The target is the RQC P-site tRNA stabilizing factor from Listeria monocytogenes serovar 1/2a.

Target sequence: MATTMRLDKYLKVSRLIKRRTVAKEVAEKGRIAVNGVTAKPGTNVKSGDELVIRFGPKIVTAKIERLEENAKKEQATEMYTIIKEERTDESR

Starting nanobody, numbered sequentially along the chain: EVQLVESGGGLVQAGGSLRLFCAASGFSLNNYNMAWLRQAPGKRREWVADIGILGLTEYADSVKDRFTISRDNAKNTVSLQMNSLKPEDTAIYFCARLVYFSLGGGDWEEGDVDYWGQGTQVTVSS

A model of the two together, with the target as the first chain:
Amino acid sequence: MATTMRLDKYLKVSRLIKRRTVAKEVAEKGRIAVNGVTAKPGTNVKSGDELVIRFGPKIVTAKIERLEENAKKEQATEMYTIIKEERTDESR
Amino acid sequence: EVQLVESGGGLVQAGGSLRLFCAASGFSLNNYNMAWLRQAPGKRREWVADIGILGLTEYADSVKDRFTISRDNAKNTVSLQMNSLKPEDTAIYFCARLVYFSLGGGDWEEGDVDYWGQGTQVTVSS
Repeated sequence: MATTMRLDKYLKVSRLIKRRTVAKEVAEKGRIAVNGVTAKPGTNVKSGDELVIRFGPKIVTAKIERLEENAKKEQATEMYTIIKEERTDESR
Repeated sequence: EVQLVESGGGLVQAGGSLRLFCAASGFSLNNYNMAWLRQAPGKRREWVADIGILGLTEYADSVKDRFTISRDNAKNTVSLQMNSLKPEDTAIYFCARLVYFSLGGGDWEEGDVDYWGQGTQVTVSS
């Protein structure tokens, strides 16, 4: 059982982001923080970590519950808990 | 088996109101973002509104301030209140379960939806 997983893989397997290449790009642009620290696509994540994901006008805060290498669709939602959803009002 | 069943469509005069309902079965709404999309005759399917797991909403510019998306997790339903209806709102309206973290608005893609309802017709006459 993996005790850590790359951030970009986690985002895809958990279905928070549909493609690993998109997850990599979002992380590379500094739009994801892990436990308050801006992360890279290869940042290792583990159960209990808190993700803050900025994607367009939305900011989502999720807690990592478990890591699964090959989660099925219905089990992917068990990999995280959504703690907070918010929208930015930036107009540029 | 996952099912989404829309209801509440019909014929209404311009300026009128309708409320659409989407009954979900086979899963709990608690863990899914949900959306309404619509398809007018001869046009591509268009994003109308979405609602996050904790209730954050987004709307297409064309319906903003006229439509309100809501969810009721206890009843496992999503609804769309449509006010000040215009002939251009005429379409088949679909309830959708979102699989991915969707941006809504202009960035939606077919792969963002894993289950669709059969749709309910809304016709707005002048």

The structures and binding effects described here, however plausible, are computed predictions rather than measurements.

## Design 1: Gly52Val

What does Gly52Val in CDR2 do to the interaction?

Result: It is predicted to loosen it, so the starting design remains the template. The binder's Gly52 only grazes target Glu85, and valine yields no reliable pose. There may be little room for a side chain here.

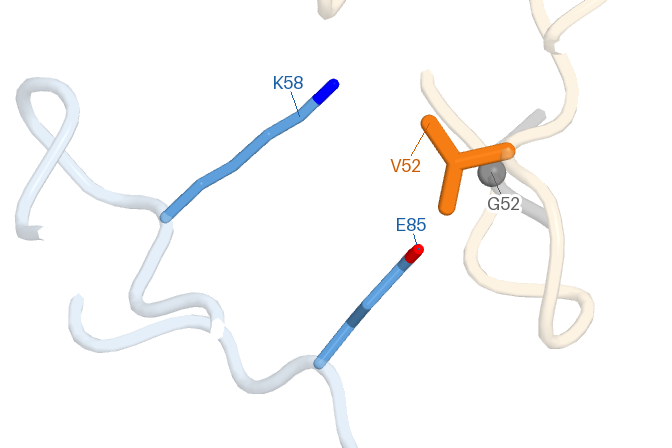
Gly52Val near target Lys58 and Glu85, with the old side chain gray, the new one orange and target residues blue. In every panel, a dashed line is a polar contact in that particular model; the text goes by what most predictions agree on, which may be fewer bonds.

## Design 2: Ile53Trp

After Ile53Trp in CDR2, how well does the nanobody bind?

Result: Less well, by prediction, and isoleucine stays. The binder's Ile53 makes a backbone hydrogen bond to target Glu85. Tryptophan may be too bulky, but without a trustworthy pose that is a guess.

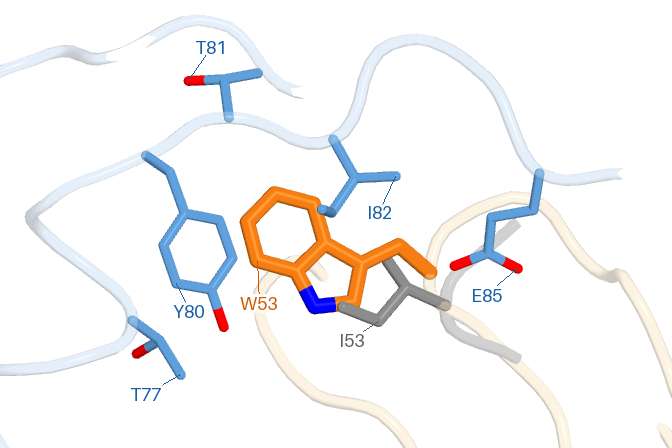
Ile53Trp with target Thr77, Tyr80, Thr81, Ile82 and Glu85.

## Design 3: Ser102Leu

Should Ser102Leu in CDR3 be avoided?

Result: No, it greatly boosts predicted binding and becomes the template. Serine merely brushes target Lys58. Leucine packs against target Ile17, Ile53 and Phe55, and its backbone hydrogen-bonds to that of Leu16. Covering this hydrophobic patch likely outweighs the losses, which include the packing of binder Phe101 and Leu103 against Phe55.

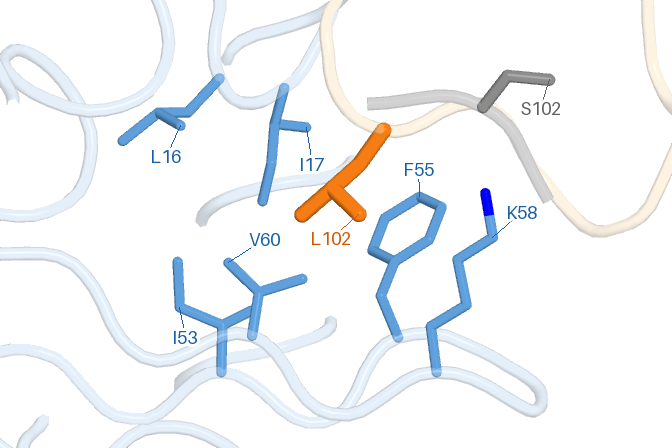
Ser102Leu with target Leu16, Ile17, Ile53, Phe55, Lys58 and Val60.

## Design 4: Thr57Asp

Is Thr57Asp in CDR2 harmful or helpful?

Result: Neither, the prediction suggests, so threonine stays. Aspartate keeps the backbone hydrogen bond to target Arg87 and adds a salt bridge to it. Ion pairs often gain little when they must compete with water, which may apply here.

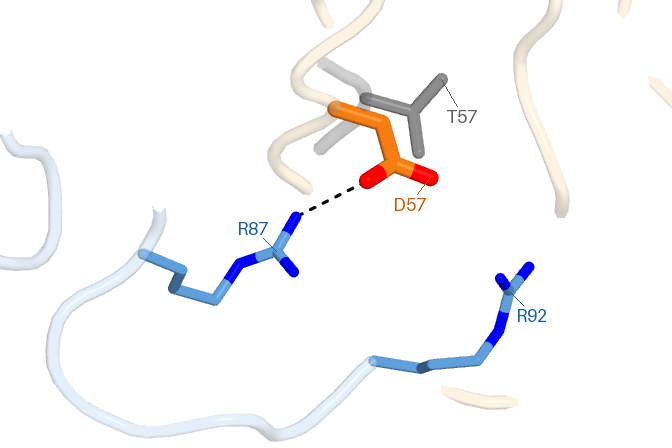
Thr57Asp beside target Arg87 and Arg92.

## Design 5: Leu103Tyr

How does Leu103Tyr in CDR3 look for binding?

Result: Poor; modelled binding deteriorates, and the template stands. Both side chains only skim target Phe55, so the direct contacts explain little. The cost may lie elsewhere, as binder Glu58 and Arg97 lose their salt bridges to target Lys58 and Glu74, respectively.

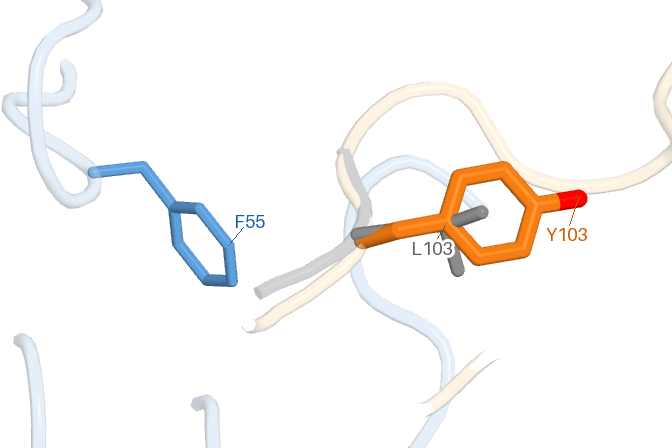
Leu103Tyr beside target Phe55.

## Design 6: Asp112Glu

Is Asp112Glu in CDR3 better, worse or a tie?

Result: Far worse in predicted binding, so aspartate stays. Both acids form a salt bridge with target Lys18, but glutamate is one carbon longer. Accommodating it may shift the binder, since the salt bridges to target Lys58 and Glu74 disappear.

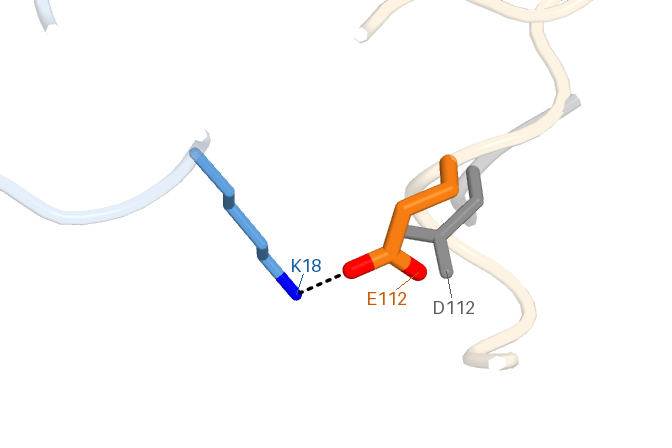
Asp112Glu beside target Lys18.

## Design 7: Leu102Ile

What does Leu102Ile do to the interaction?

Result: It sharply loosens the modelled interaction, and leucine is kept. Isoleucine retains leucine's contacts and also reaches target Val60. However, binder Leu56 loses its backbone hydrogen bond to target Glu85, and binder Glu58 its salt bridge to target Lys58. Branching next to the backbone may change how CDR3 sits.

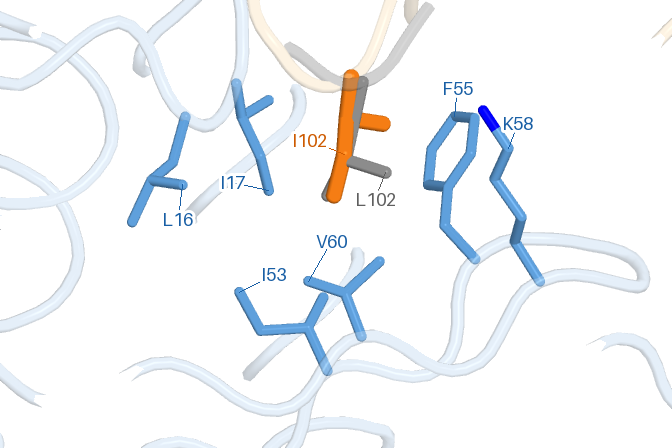
Leu102Ile with target Leu16, Ile17, Ile53, Phe55, Lys58 and Val60.

## Design 8: Glu58Lys

After Glu58Lys in CDR2, how well does the nanobody bind?

Result: It is expected to bind far less well, and the mutation is dropped. The binder's glutamate forms salt bridges with target Lys58 and Arg87. The lysine variant cannot be placed with confidence, but repulsion from those positive residues is a likely cause.

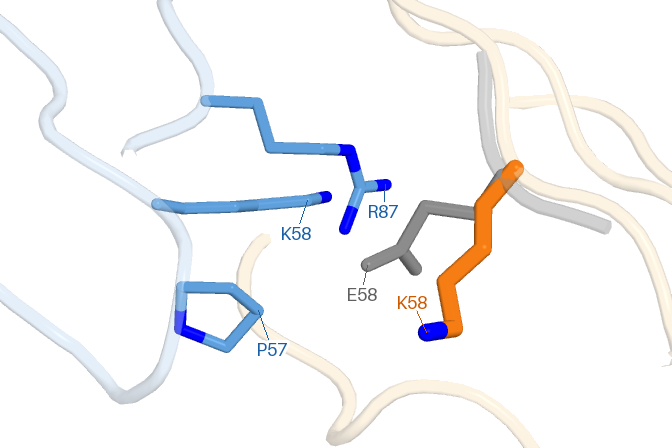
Binder Glu58Lys near target Pro57, Lys58 and Arg87.

## Design 9: Asn31Arg

Should Asn31Arg in CDR1 be avoided?

Result: No, predicted binding rises, and Arg31 joins the template. Asparagine lightly touches target Thr77, while arginine grazes both Thr77 and Glu78. Attraction to the acidic Glu78 could help, though such faint contacts do not settle the reason.

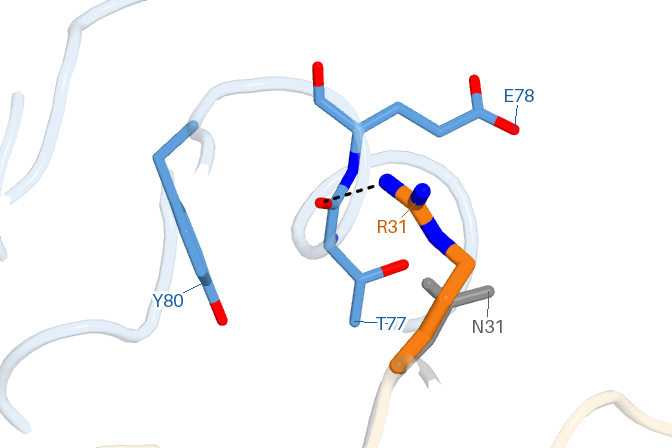
Asn31Arg near target Thr77, Glu78 and Tyr80.

## Design 10: Glu58Asp

Is Glu58Asp harmful or helpful?

Result: Apparently neither; computed binding holds, and glutamate stays. The shorter acid trades a salt bridge with target Lys58 for one with Arg87. Together with Glu58Lys, this suggests that charge matters more than length here.

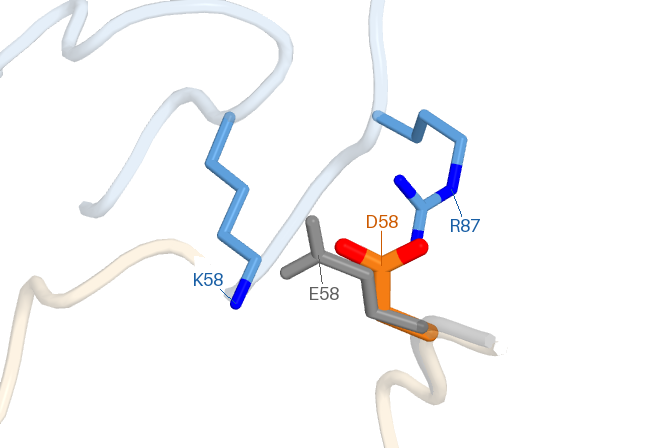
Binder Glu58Asp with target Lys58 and Arg87.

## Design 11: Phe101Val

How does Phe101Val in CDR3 look for binding?

Result: Promising; predicted binding improves, and Val101 enters the template. Phenylalanine lies against target Leu16, Val60, Ile82 and Glu85. Valine contacts Leu16 and Tyr80 and keeps the backbone pairing with target Arg15. The smaller residue may let CDR2 settle, as binder Ile53 now packs against target Ile82 and regains its hydrogen bond to Glu85.

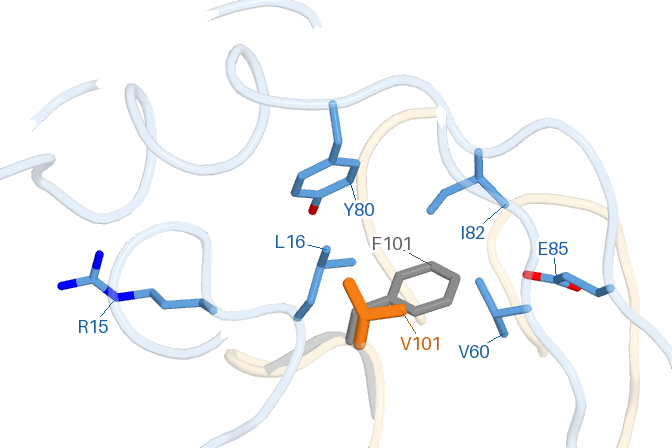
Phe101Val with target Arg15, Leu16, Val60, Tyr80, Ile82 and Glu85.

## Design 12: Tyr100Glu

Is Tyr100Glu in CDR3 better, worse or a tie?

Result: Far worse, as computed, so tyrosine stays. Its ring rests against target Arg15 and Lys18. Glutamate contacts target Ile17 and Lys18 and hydrogen-bonds to the backbone of Lys18 and Arg19, but leaves Arg15. Binder Asp50 also loses its salt bridge to target Lys58. This basic patch seems to favor a broad ring over an opposite charge at position 100.

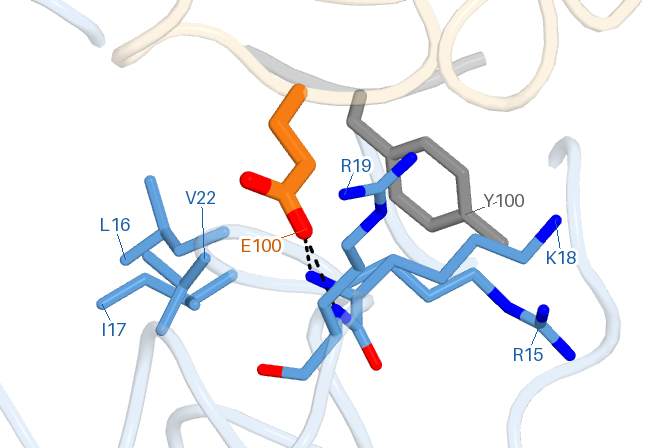
Tyr100Glu with target Arg15, Leu16, Ile17, Lys18, Arg19 and Val22.

## Design 13: Leu54His

What does Leu54His in CDR2 do to the interaction?

Result: It weakens the predicted interaction, and the template is unchanged. Leucine lies along the target strand from Ile82 to Glu85. Histidine adds a hydrogen bond to the Ile82 backbone but loses the packing against Lys84. A polar ring probably fits this surface less snugly.

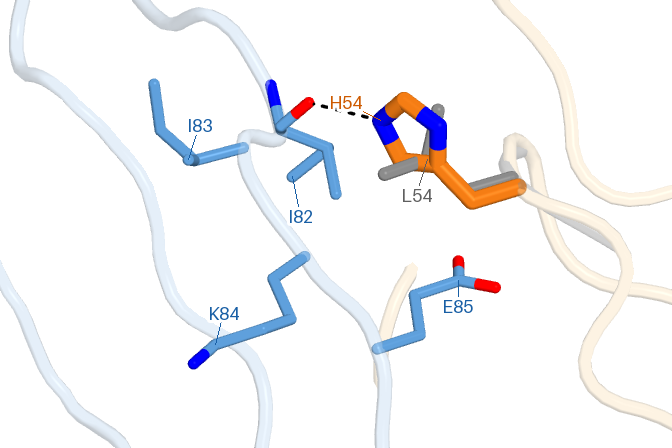
Leu54His along target Ile82, Ile83, Lys84 and Glu85.

## Design 14: Arg31His

After Arg31His, how well does the nanobody bind?

Result: About as well as before, by prediction, so arginine stays. In the current template, Arg31 packs against target Thr77 and hydrogen-bonds to its backbone, whereas histidine hardly reaches it. Neither that bond nor a full positive charge appears essential, which weakens the charge explanation for Asn31Arg.

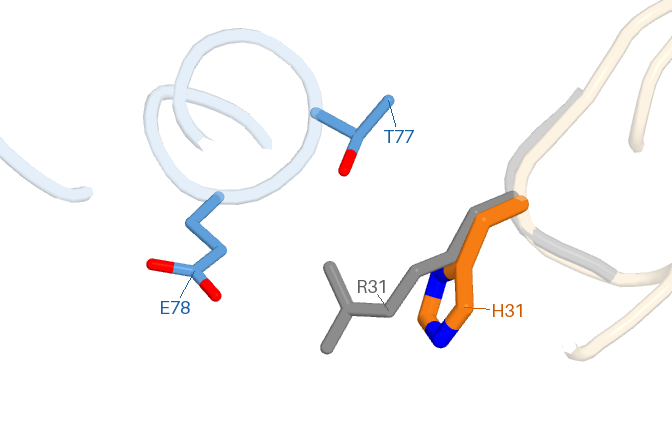
Arg31His near target Thr77 and Glu78.

## Design 15: Thr57Tyr

Should Thr57Tyr be avoided?

Result: Not necessarily; it is predicted to be neutral, though it is not carried forward. Tyrosine keeps the backbone hydrogen bond to target Arg87 and adds packing and a hydrogen bond at Arg92. That residue ends the target chain and may be too mobile to offer much grip.

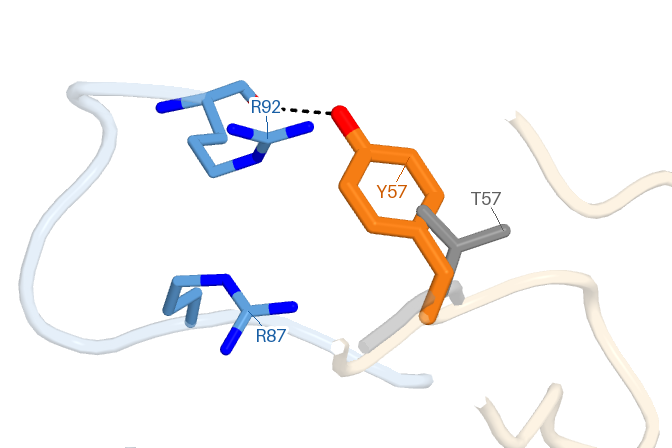
Thr57Tyr beside target Arg87 and Arg92.

## Design 16: Leu56His

Is Leu56His in CDR2 harmful or helpful?

Result: Very harmful to modelled binding, so leucine stays. Leucine spans target Lys58 and the strand from Glu85 to Arg87. Histidine keeps the strand contacts but loses Lys58, and binder Gly55 and Thr57 lose their backbone hydrogen bonds to target Glu85 and Arg87. Leucine probably helps hold the loop against the strand.

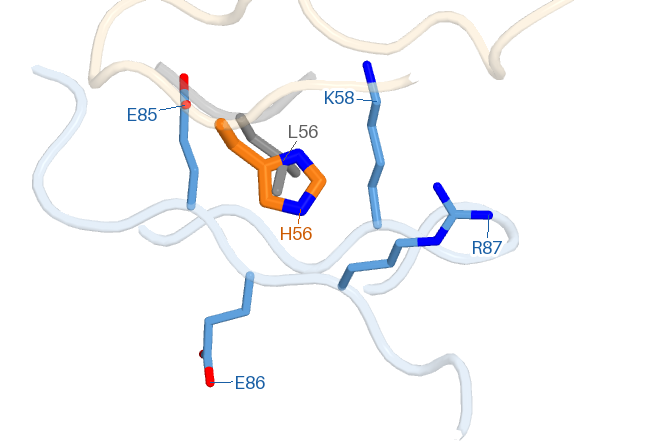
Leu56His with target Lys58, Glu85, Glu86 and Arg87.

## What this target wants

The best design carries Asn31Arg/Phe101Val/Ser102Leu. It has a confidently modelled interface and is predicted to bind far better than the start.

Its sequence: EVQLVESGGGLVQAGGSLRLFCAASGFSLNRYNMAWLRQAPGKRREWVADIGILGLTEYADSVKDRFTISRDNAKNTVSLQMNSLKPEDTAIYFCARLVYVLLGGGDWEEGDVDYWGQGTQVTVSS

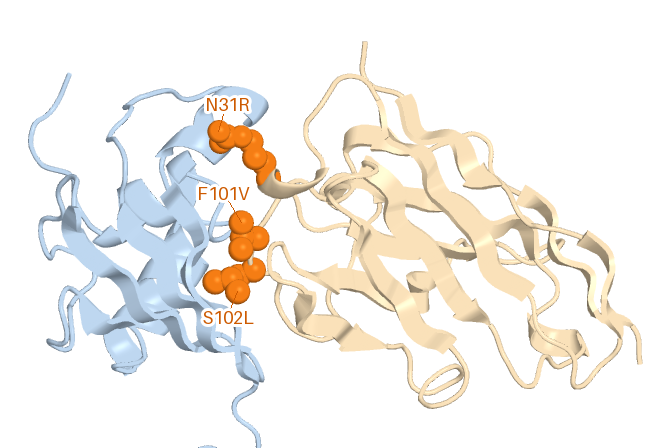
The whole complex, with the target pale blue, the binder pale orange and the side chains of Asn31Arg/Phe101Val/Ser102Leu as orange spheres.

In CDR3, the predictions favor leucine at 102 on the target's hydrophobic patch of Ile17, Ile53, Phe55 and Val60, with a compact valine at 101. They also favor tyrosine at 100 against target Arg15 and Lys18, and the short acid Asp112 paired with Lys18.

In CDR2, they favor leucines at 54 and 56, backbone hydrogen bonds to target Glu85 and Arg87, and either acid at binder position 58. Position 57 tolerates varied side chains, and in CDR1 position 31 does about equally well with arginine or histidine.

The predictions argue against larger residues at binder positions 52, 53 and 103, histidine at 54 or 56, a positive charge at 58 and glutamate at 100. Even conservative swaps need care: Leu102Ile and Asp112Glu keep their local contacts, yet both sharply reduce predicted binding.